# Side-chain swaps in an antibody Fv against iridescent virus protein 029R

The site on uncharacterized protein 029R of Invertebrate iridescent virus 6 posed a mixed chemical problem: a binder had to cover hydrophobic side chains on strands while accommodating polar backbone groups and charged flanking helices. All structures and outcomes described here were computed, and none was measured experimentally.

Target sequence: MVERLGIAVEDRSPKLRKQAIRERFVLFKKNTERVEKYEYYAIRGQSIYINGRLSKLQSERYPKMIILLDIFCQPNPRNLFLRFKERIDGKSEWENNFTYAGNNIGCTKEMESDMIRIFNELDDEKRDV

Starting antibody Fv: VH: QVQLQESGPGLVKPSETLSLTCTVSGFSINDFNWHWVRQAPGKGLEWLGVILFPTITHYNTPFTSRLTISVDTSKNQFSLKLSSVTAADTAVYYCARSYNLALDHWGQGTLVTVSS VL: EIVLTQSPDFQSVTPKEKVTITCRASQSAIIFLHWYQQKPDQSPKLLIKHATSLVSGIPSRFSGSGSGTDFTLTINSLEAEDAATYYCQQSYILPSTFGQGTKLEIK

Here is the predicted structure of the unmutated complex.
Amino acid sequence: MVERLGIAVEDRSPKLRKQAIRERFVLFKKNTERVEKYEYYAIRGQSIYINGRLSKLQSERYPKMIILLDIFCQPNPRNLFLRFKERIDGKSEWENNFTYAGNNIGCTKEMESDMIRIFNELDDEKRDV
Amino acid sequence: QVQLQESGPGLVKPSETLSLTCTVSGFSINDFNWHWVRQAPGKGLEWLGVILFPTITHYNTPFTSRLTISVDTSKNQFSLKLSSVTAADTAVYYCARSYNLALDHWGQGTLVTVSS
Amino acid sequence: EIVLTQSPDFQSVTPKEKVTITCRASQSAIIFLHWYQQKPDQSPKLLIKHATSLVSGIPSRFSGSGSGTDFTLTINSLEAEDAATYYCQQSYILPSTFGQGTKLEIK
């Protein structure tokens, strides 16, 4: 299975050691009073960068932001957001429900929990155990 | 393997400050988010707050004026201070780690009694 | 603040029976609902994360279901070691909150 999936093998490279620096992936809901075209935002990077960025975004733009994902990725060349896009591209019931602009994500209200579940499934497939 | 261990005085006098430290091993405190939860004897779990490394905190509403959570990176520790304690603050105090919003590792807990 | 109400508060059960514990949220937590087991004099242990995901190392007799406001923890074929108090917790809206707990005892 792992070899047939390619992605899973490459995603589990030697960077599983505890000493490897982890990148953090955070998805948040902007939760603005006036709904924006893209209600969700994904940030990737090291923890101190992420926390500083989130703090600034919360104080300046999104005081009611809600964190939906806070994942500490294995050191892995395939990023979680790219893997998400690949997972949904082959499924017509999902593909038409998501839009993107850079790190911004838009989806229908009905697909919010499915978006979160897909990200969590991808993390569980590659998580450090 | 992750290990979290609470330490601090088991007895605190009313009106004083309860101070606890959680020592983390197996992971850097620079990663993950760190919580305090308490449980009064015979009662349920009560979430106190979280620190997102290094300094961003969120506290449960009743504690916003009395609770401070902080990190000591050099010792790989995070701490709780709860000021102006009363008998109602008697509880077992747990430190915990969250990964992707779930509390996946907990310390063993330490009982703190507030009594004259 | 999201209030979580568990049912039942207490249940005495026979080994091998199926046990169902519910958690109702005062407003949607989407899937950000987690289940913990606490045995006497022990710290809580995460069983189910994100409503339905079984944590590695937890026996497969445990399962979770639900989303939004209604969530269920199921123990298929209860074992004696499952005597404990069970808590749900939401992590969608700060402050995070716990249900009041469900105590299971073995007959």

Binder residues are marked VH or VL and numbered sequentially along each chain; unmarked residues belong to the target. In the starting model, VH CDR3 lay along target residues I67 to F72, VH CDR2 met N51 and S55, and the VL loops covered I66, L68, S113 and I116. Each design was made from, and compared with, the best so far, called the working design.

## 1. VH F53N + VH N100L

With VH F53N + VH N100L, the Fv was predicted to bind far worse. Originally, the VH F53 backbone hydrogen-bonded to target N51, while VH N100 bonded to N120 and the D70 backbone. The variant could not be placed reliably, so its contacts were unknown, and neither swap could be blamed alone.

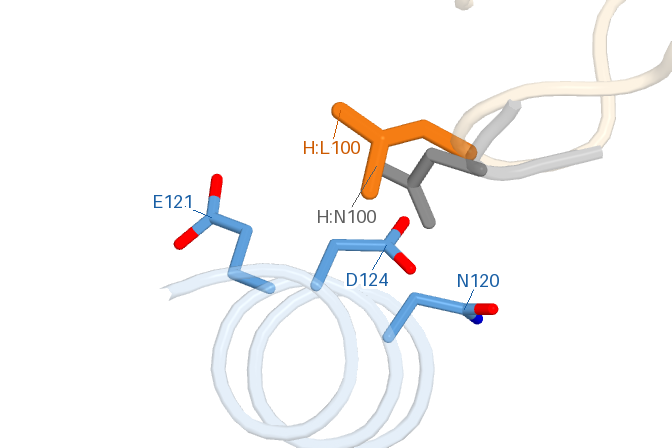
VH N100L near target N120, E121 and D124, with the old binder overlaid on the new pose, the old side chain gray, the new one orange and target residues blue. The close-ups each come from a single predicted structure, whose polar contacts are dashed; the discussion ignores those that don't recur across predictions.

## 2. VL I30A

VL I30A underperformed the starting design in silico. Isoleucine had rested against target S113, whereas alanine only grazed E112 and S113. A methyl group was probably too short to cover this helix, and new contacts elsewhere did not compensate.

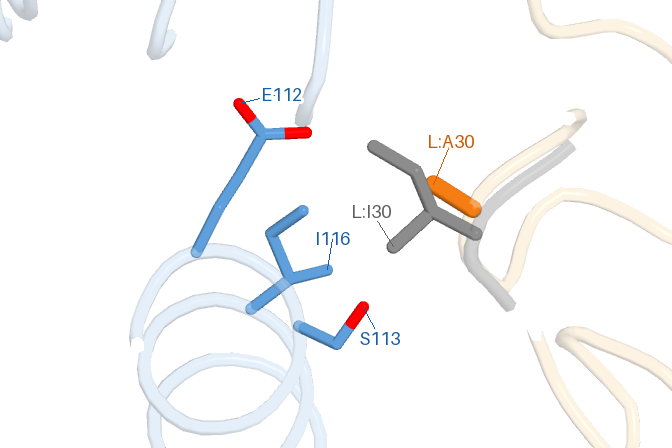
VL I30A beside target E112, S113 and I116.

## 3. VH H58Y + VL I30L

The modelled interface improved with VH H58Y + VL I30L, and this became the working design. VH H58 had lacked a steady partner, but the longer tyrosine hydrogen-bonded to target Q58. Leucine preserved the aliphatic bulk at VL position 30 while shifting its packing from S113 to E112. Either swap, or both, could have supplied the gain.

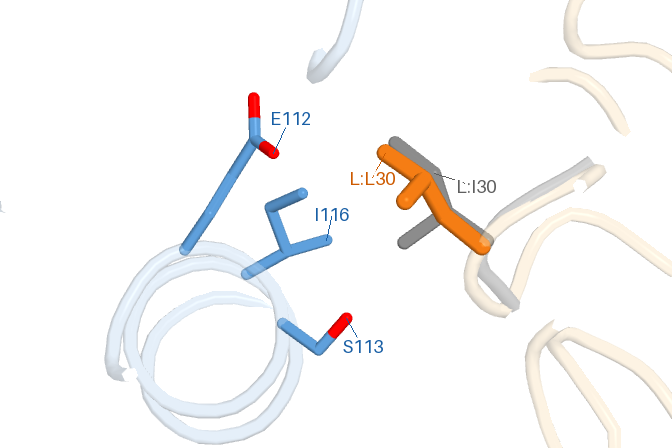
VL I30L beside target E112, S113 and I116.

## 4. VH F53W

VH F53W left predicted binding about the same and was not retained. In the working design, phenylalanine lay against target R24, N51, L54 and I67. Tryptophan instead met I48 and bonded to N51 through its backbone. The larger ring apparently exchanged one set of contacts for another of similar value.

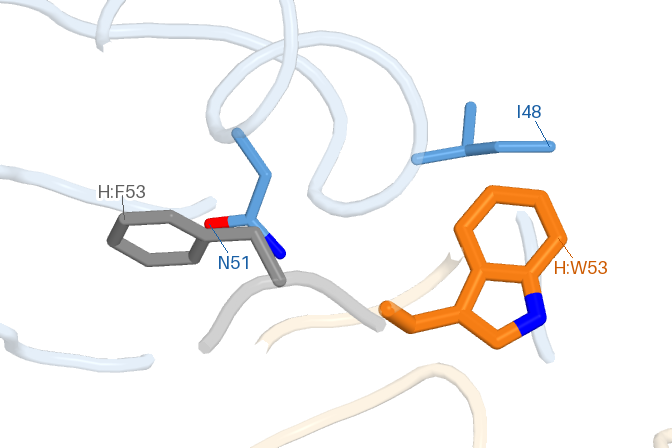
VH F53W near target I48 and N51, with the old binder overlaid on the new pose.

## 5. VH Y99W

VH Y99W was expected neither to help nor to hurt, and tyrosine stayed. It had packed against target I71 and R127 and hydrogen-bonded to R127 and the F72 backbone. Tryptophan only brushed these residues and D70, suggesting that the tyrosine contacts were dispensable or offset by new packing elsewhere.

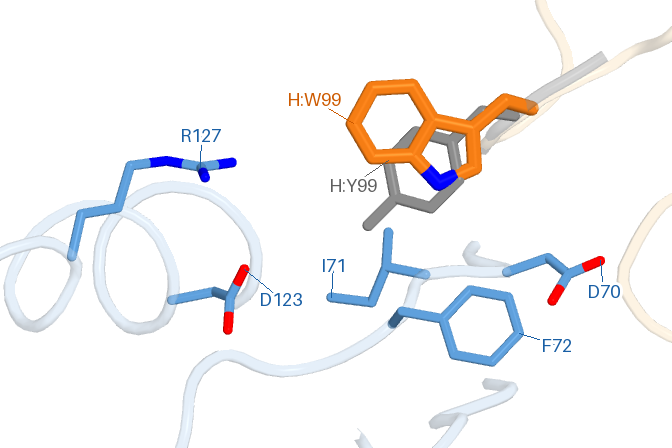
VH Y99W among target D70, I71, F72, D123 and R127.

## 6. VL F32H

VL F32H was predicted to boost binding and joined the working design. Histidine preserved the packing of phenylalanine against target L68 and I116 and added a hydrogen bond to the L68 backbone. A smaller, partly polar ring plausibly suited this spot, where hydrophobic side chains adjoined accessible backbone, although VH contacts also shifted.

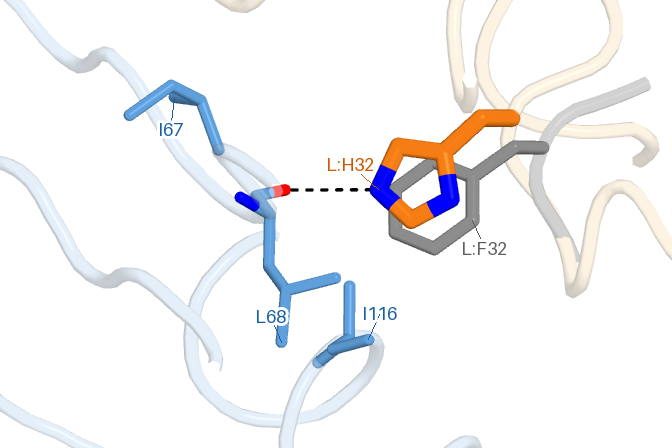
VL F32H beside target I67, L68 and I116.

## 7. VL I93L

VL I93L performed on a par with the working design in silico and was set aside. Isoleucine had made no steady target contact, while leucine reached I66. This added hydrophobic contact, accompanied by gains and losses on the VH side, brought no net advantage.

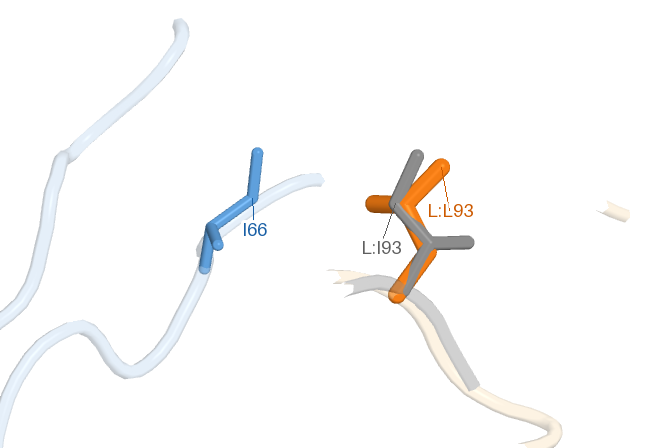
VL I93L beside target I66.

## 8. VL L94Q

VL L94Q was expected to help slightly and was carried forward. Neither side chain touched the target consistently, so local contacts did not explain the result. Elsewhere, VH N33 gained a hydrogen bond to target R24 and the VH L52 backbone gained one to N51, while VH D31 moved its packing from F72 to R22.

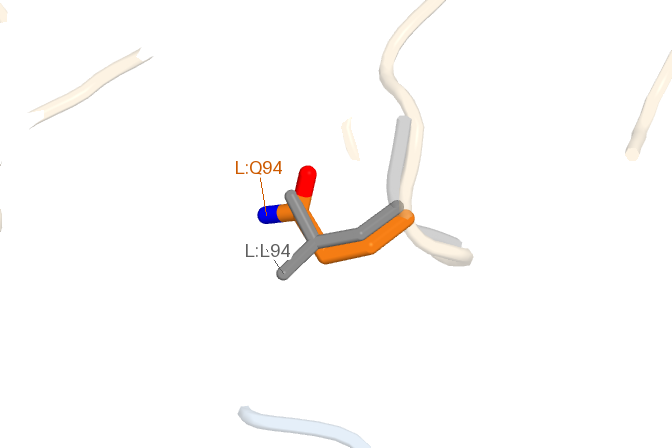
VL L94Q, with no target residue close enough to be drawn.

## 9. VH F53Q

Predicted binding was essentially unchanged by VH F53Q, which was not kept. Phenylalanine had packed against target S47 and used its backbone to bond to R24 and N51. Glutamine retained only the N51 bond. Since a backbone bond needs no particular side chain, this may explain why both glutamine and tryptophan were tolerated.

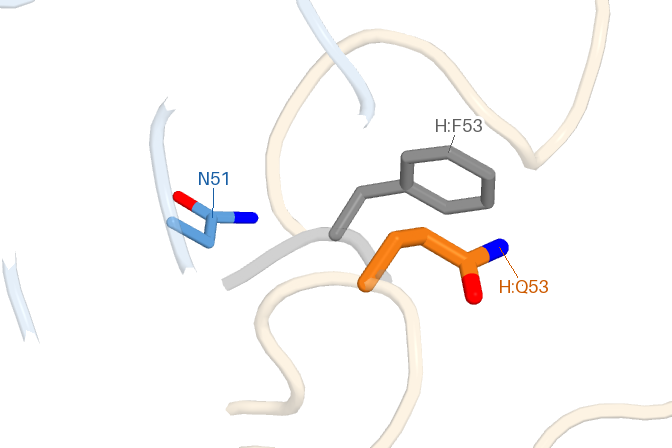
VH F53Q near target N51, with the old binder overlaid on the new pose.

## 10. VH N100E

VH N100E was predicted to diminish binding sharply. Asparagine had packed against target D70 and I71 and hydrogen-bonded to N120 and the D70 backbone; with glutamate, no dependable pose emerged. Glutamate is longer, charged and unable to donate a side-chain hydrogen bond. Leucine in design 1 also lacked a donor, so both results were consistent with a need for the short amide.

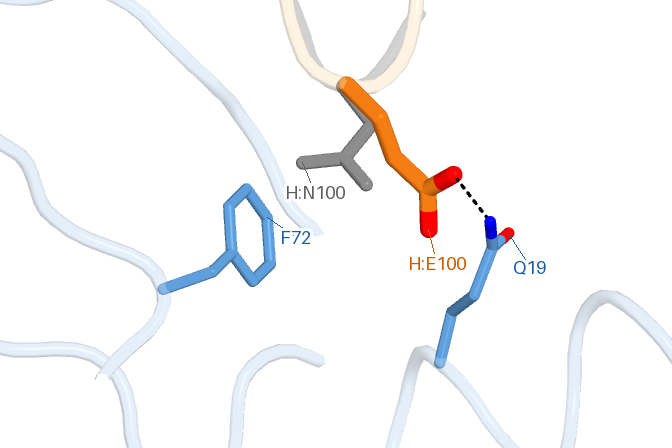
VH N100E near target Q19 and F72, with the old binder overlaid on the new pose.

## 11. VH D31E + VH P54G

The modelled interface deteriorated with VH D31E + VH P54G. Glutamate preserved the salt bridge of aspartate to target R22, though its packing moved to F72. Glycine gave up the contacts of proline with S47, I48 and N51. Lost packing and a more flexible loop offered a plausible explanation, but the two swaps were not separated.

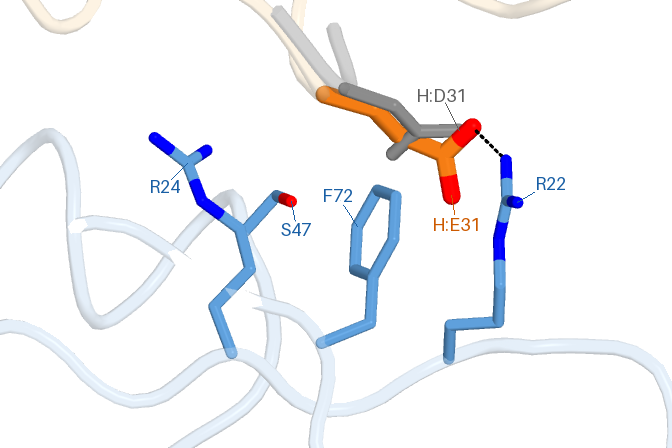
VH D31E near target R22, R24, S47 and F72, with the old binder overlaid on the new pose.

## 12. VL H32M

VL H32M roughly matched the working design in silico, and histidine remained. Methionine kept the packing against target L68 but lost the I116 contact and the bond to the L68 backbone. That bond therefore seemed inessential, perhaps because other contacts compensated: VL L30 now reached I116, and VL Y92 bonded to K29.

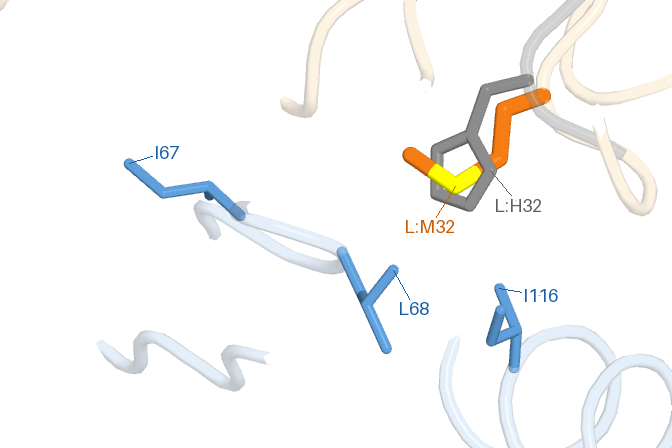
VL H32M beside target I67, L68 and I116.

## 13. VH D31W

The VH D31W design was predicted to bind worse. Aspartate had formed a salt bridge with target R22, whereas tryptophan spread over R22, E23, S47 and F72 without pairing the charge. Broader packing apparently could not make up for the missing ion pair and the accompanying rearrangement of VH contacts.

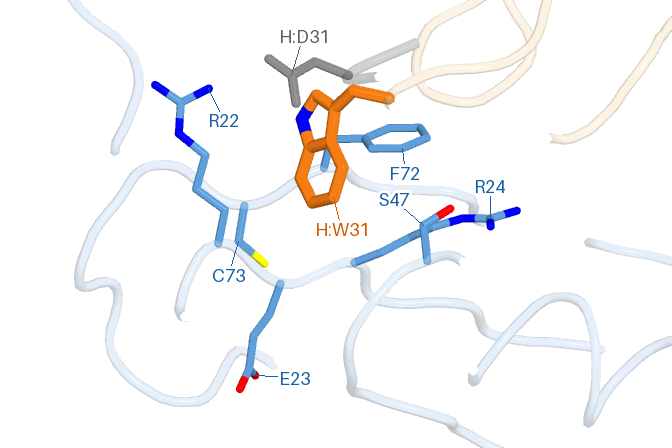
VH D31W among target R22, E23, R24, S47, F72 and C73.

## 14. VH P54L

VH P54L was expected to hurt binding. Proline had fitted against target S47, I48 and N51, but leucine, despite its size, touched only N51. The compact, rigid proline ring probably shaped the loop against this helix, a reading also compatible with the glycine in design 11.

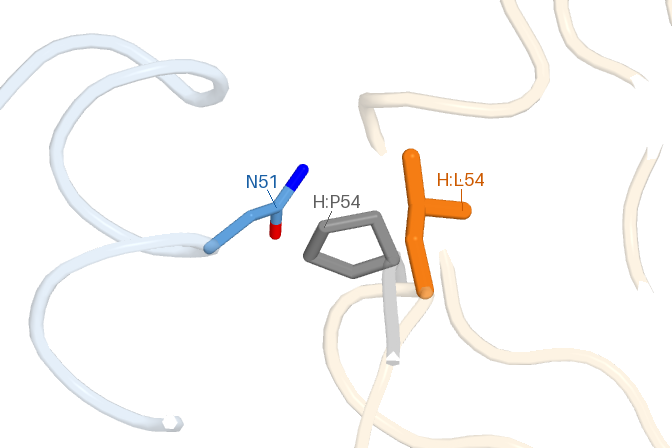
VH P54L near target N51, with the old binder overlaid on the new pose.

## 15. VL L30Y

VL L30Y underperformed by a wide margin in silico. Leucine had contacted target E112 and S113; tyrosine kept only E112, and VH hydrogen bonds to R24 disappeared. Together with the alanine result, this suggested a preference for a medium-sized aliphatic residue, although the local contact change hardly accounted for so large a drop.

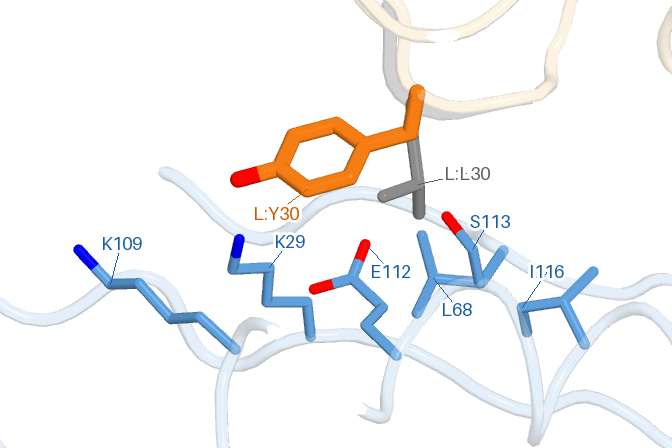
VL L30Y among target K29, L68, K109, E112, S113 and I116.

## 16. VH Y99S

VH Y99S made little difference to predicted binding and was not adopted. Tyrosine had packed against target I71, F72 and D123, bonding to D123 and the F72 backbone. Serine had no stable contact, though VH Y58 regained its bond to Q58. As with tryptophan, the position appeared to matter less than its contacts implied.

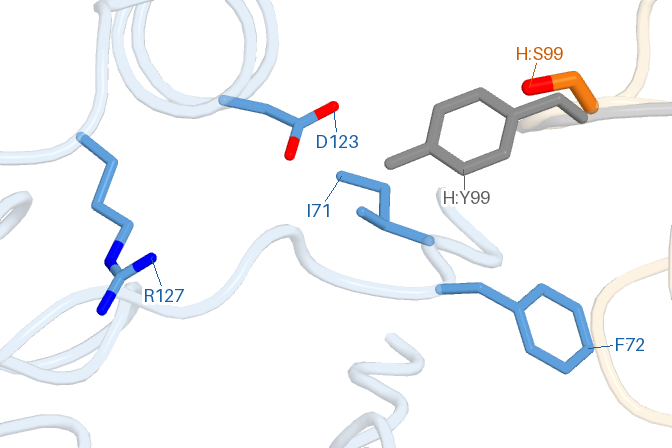
VH Y99S near target I71, F72, D123 and R127.

## 17. VL Y92L

VL Y92L was predicted to diminish binding. Tyrosine had spanned target I66 and L68, whereas leucine reached only I66. The broad aromatic ring probably covered this hydrophobic strand surface better than a shorter, branched side chain could.

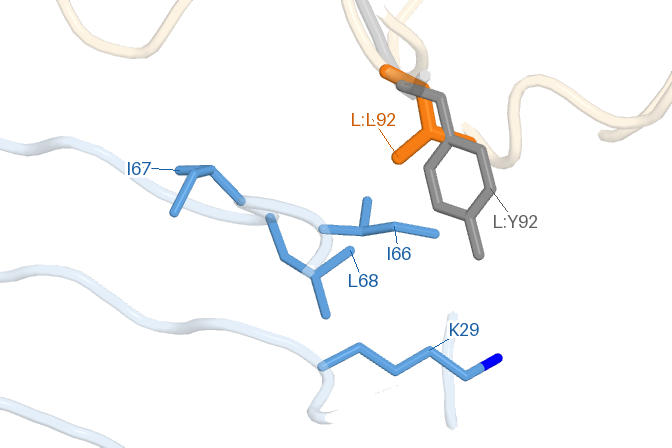
VL Y92L beside target K29, I66, I67 and L68.

## 18. VH D31F

With VH D31F, the modelled interface deteriorated. Phenylalanine lay against target R22, S47 and F72, but the salt bridge from aspartate to R22 was gone. This echoed the tryptophan result and suggested that charge mattered more here than aromatic surface.

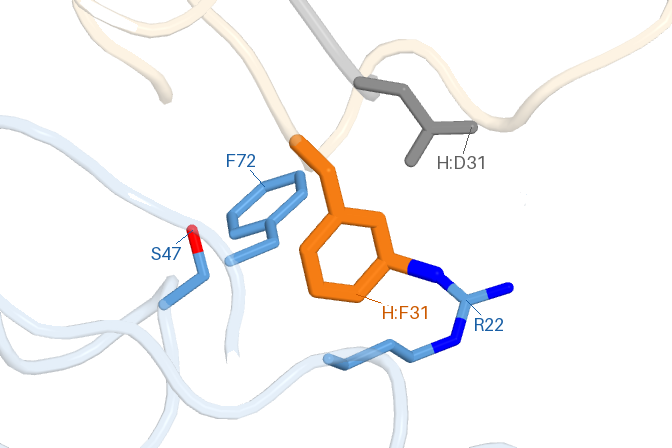
VH D31F beside target R22, S47 and F72.

## 19. VH D31V

VH D31V underperformed the working design in silico. Unlike aspartate, valine did not contact target R22, settling instead against A20, S47 and F72. Because this small hydrophobic residue shared the penalty of the large ones, loss of the carboxylate was a likelier common cause than crowding.

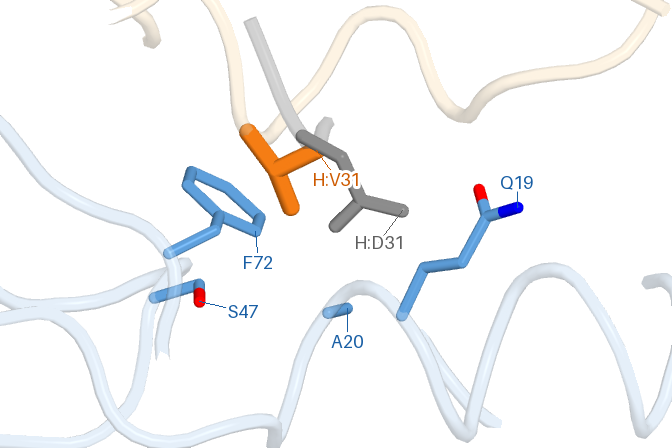
VH D31V near target Q19, A20, S47 and F72, with the old binder overlaid on the new pose.

## The final design and the target's preferences

Design 8 was the best overall, carrying VH H58Y + VL I30L + VL F32H + VL L94Q. It was predicted to bind far better than the starting Fv, and its interface was modelled with confidence.

Final sequence: VH: QVQLQESGPGLVKPSETLSLTCTVSGFSINDFNWHWVRQAPGKGLEWLGVILFPTITYYNTPFTSRLTISVDTSKNQFSLKLSSVTAADTAVYYCARSYNLALDHWGQGTLVTVSS VL: EIVLTQSPDFQSVTPKEKVTITCRASQSALIHLHWYQQKPDQSPKLLIKHATSLVSGIPSRFSGSGSGTDFTLTINSLEAEDAATYYCQQSYIQPSTFGQGTKLEIK

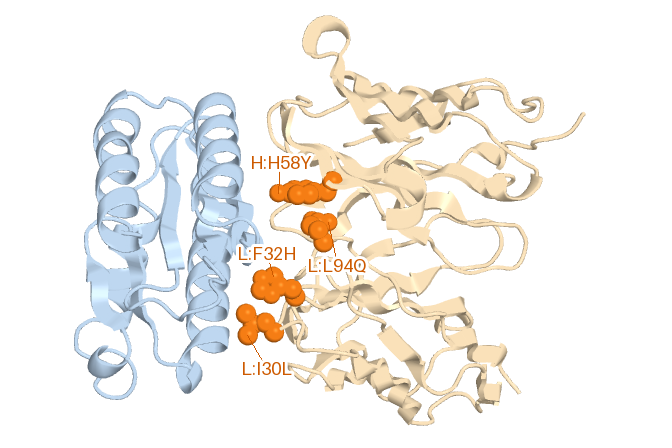
The whole final complex, with the target pale blue, the binder pale orange and side chains that differ from the start as orange spheres.

On VH, the predictions favored a short amide, VH N100, against the target's D70 backbone and N120; an acid, VH D31, opposite R22; and a rigid VH P54 against S47, I48 and N51. On VL, they favored aromatic VL Y92 across I66 and L68, a medium-sized aliphatic residue at VL position 30 beside E112 and S113, and histidine or methionine at VL position 32 against L68.

VH positions 53 and 99 and VL position 93 tolerated the single swaps tried. VL Q94 brought a slight gain without steady contact, while VH Y58 was never tested alone and lacked a steady partner in the final model.

The predictions argued against replacing VH N100, trading the charge of VH D31 for hydrophobic packing, removing the ring of VH P54 or VL Y92, and making VL position 30 either very small or bulky and aromatic.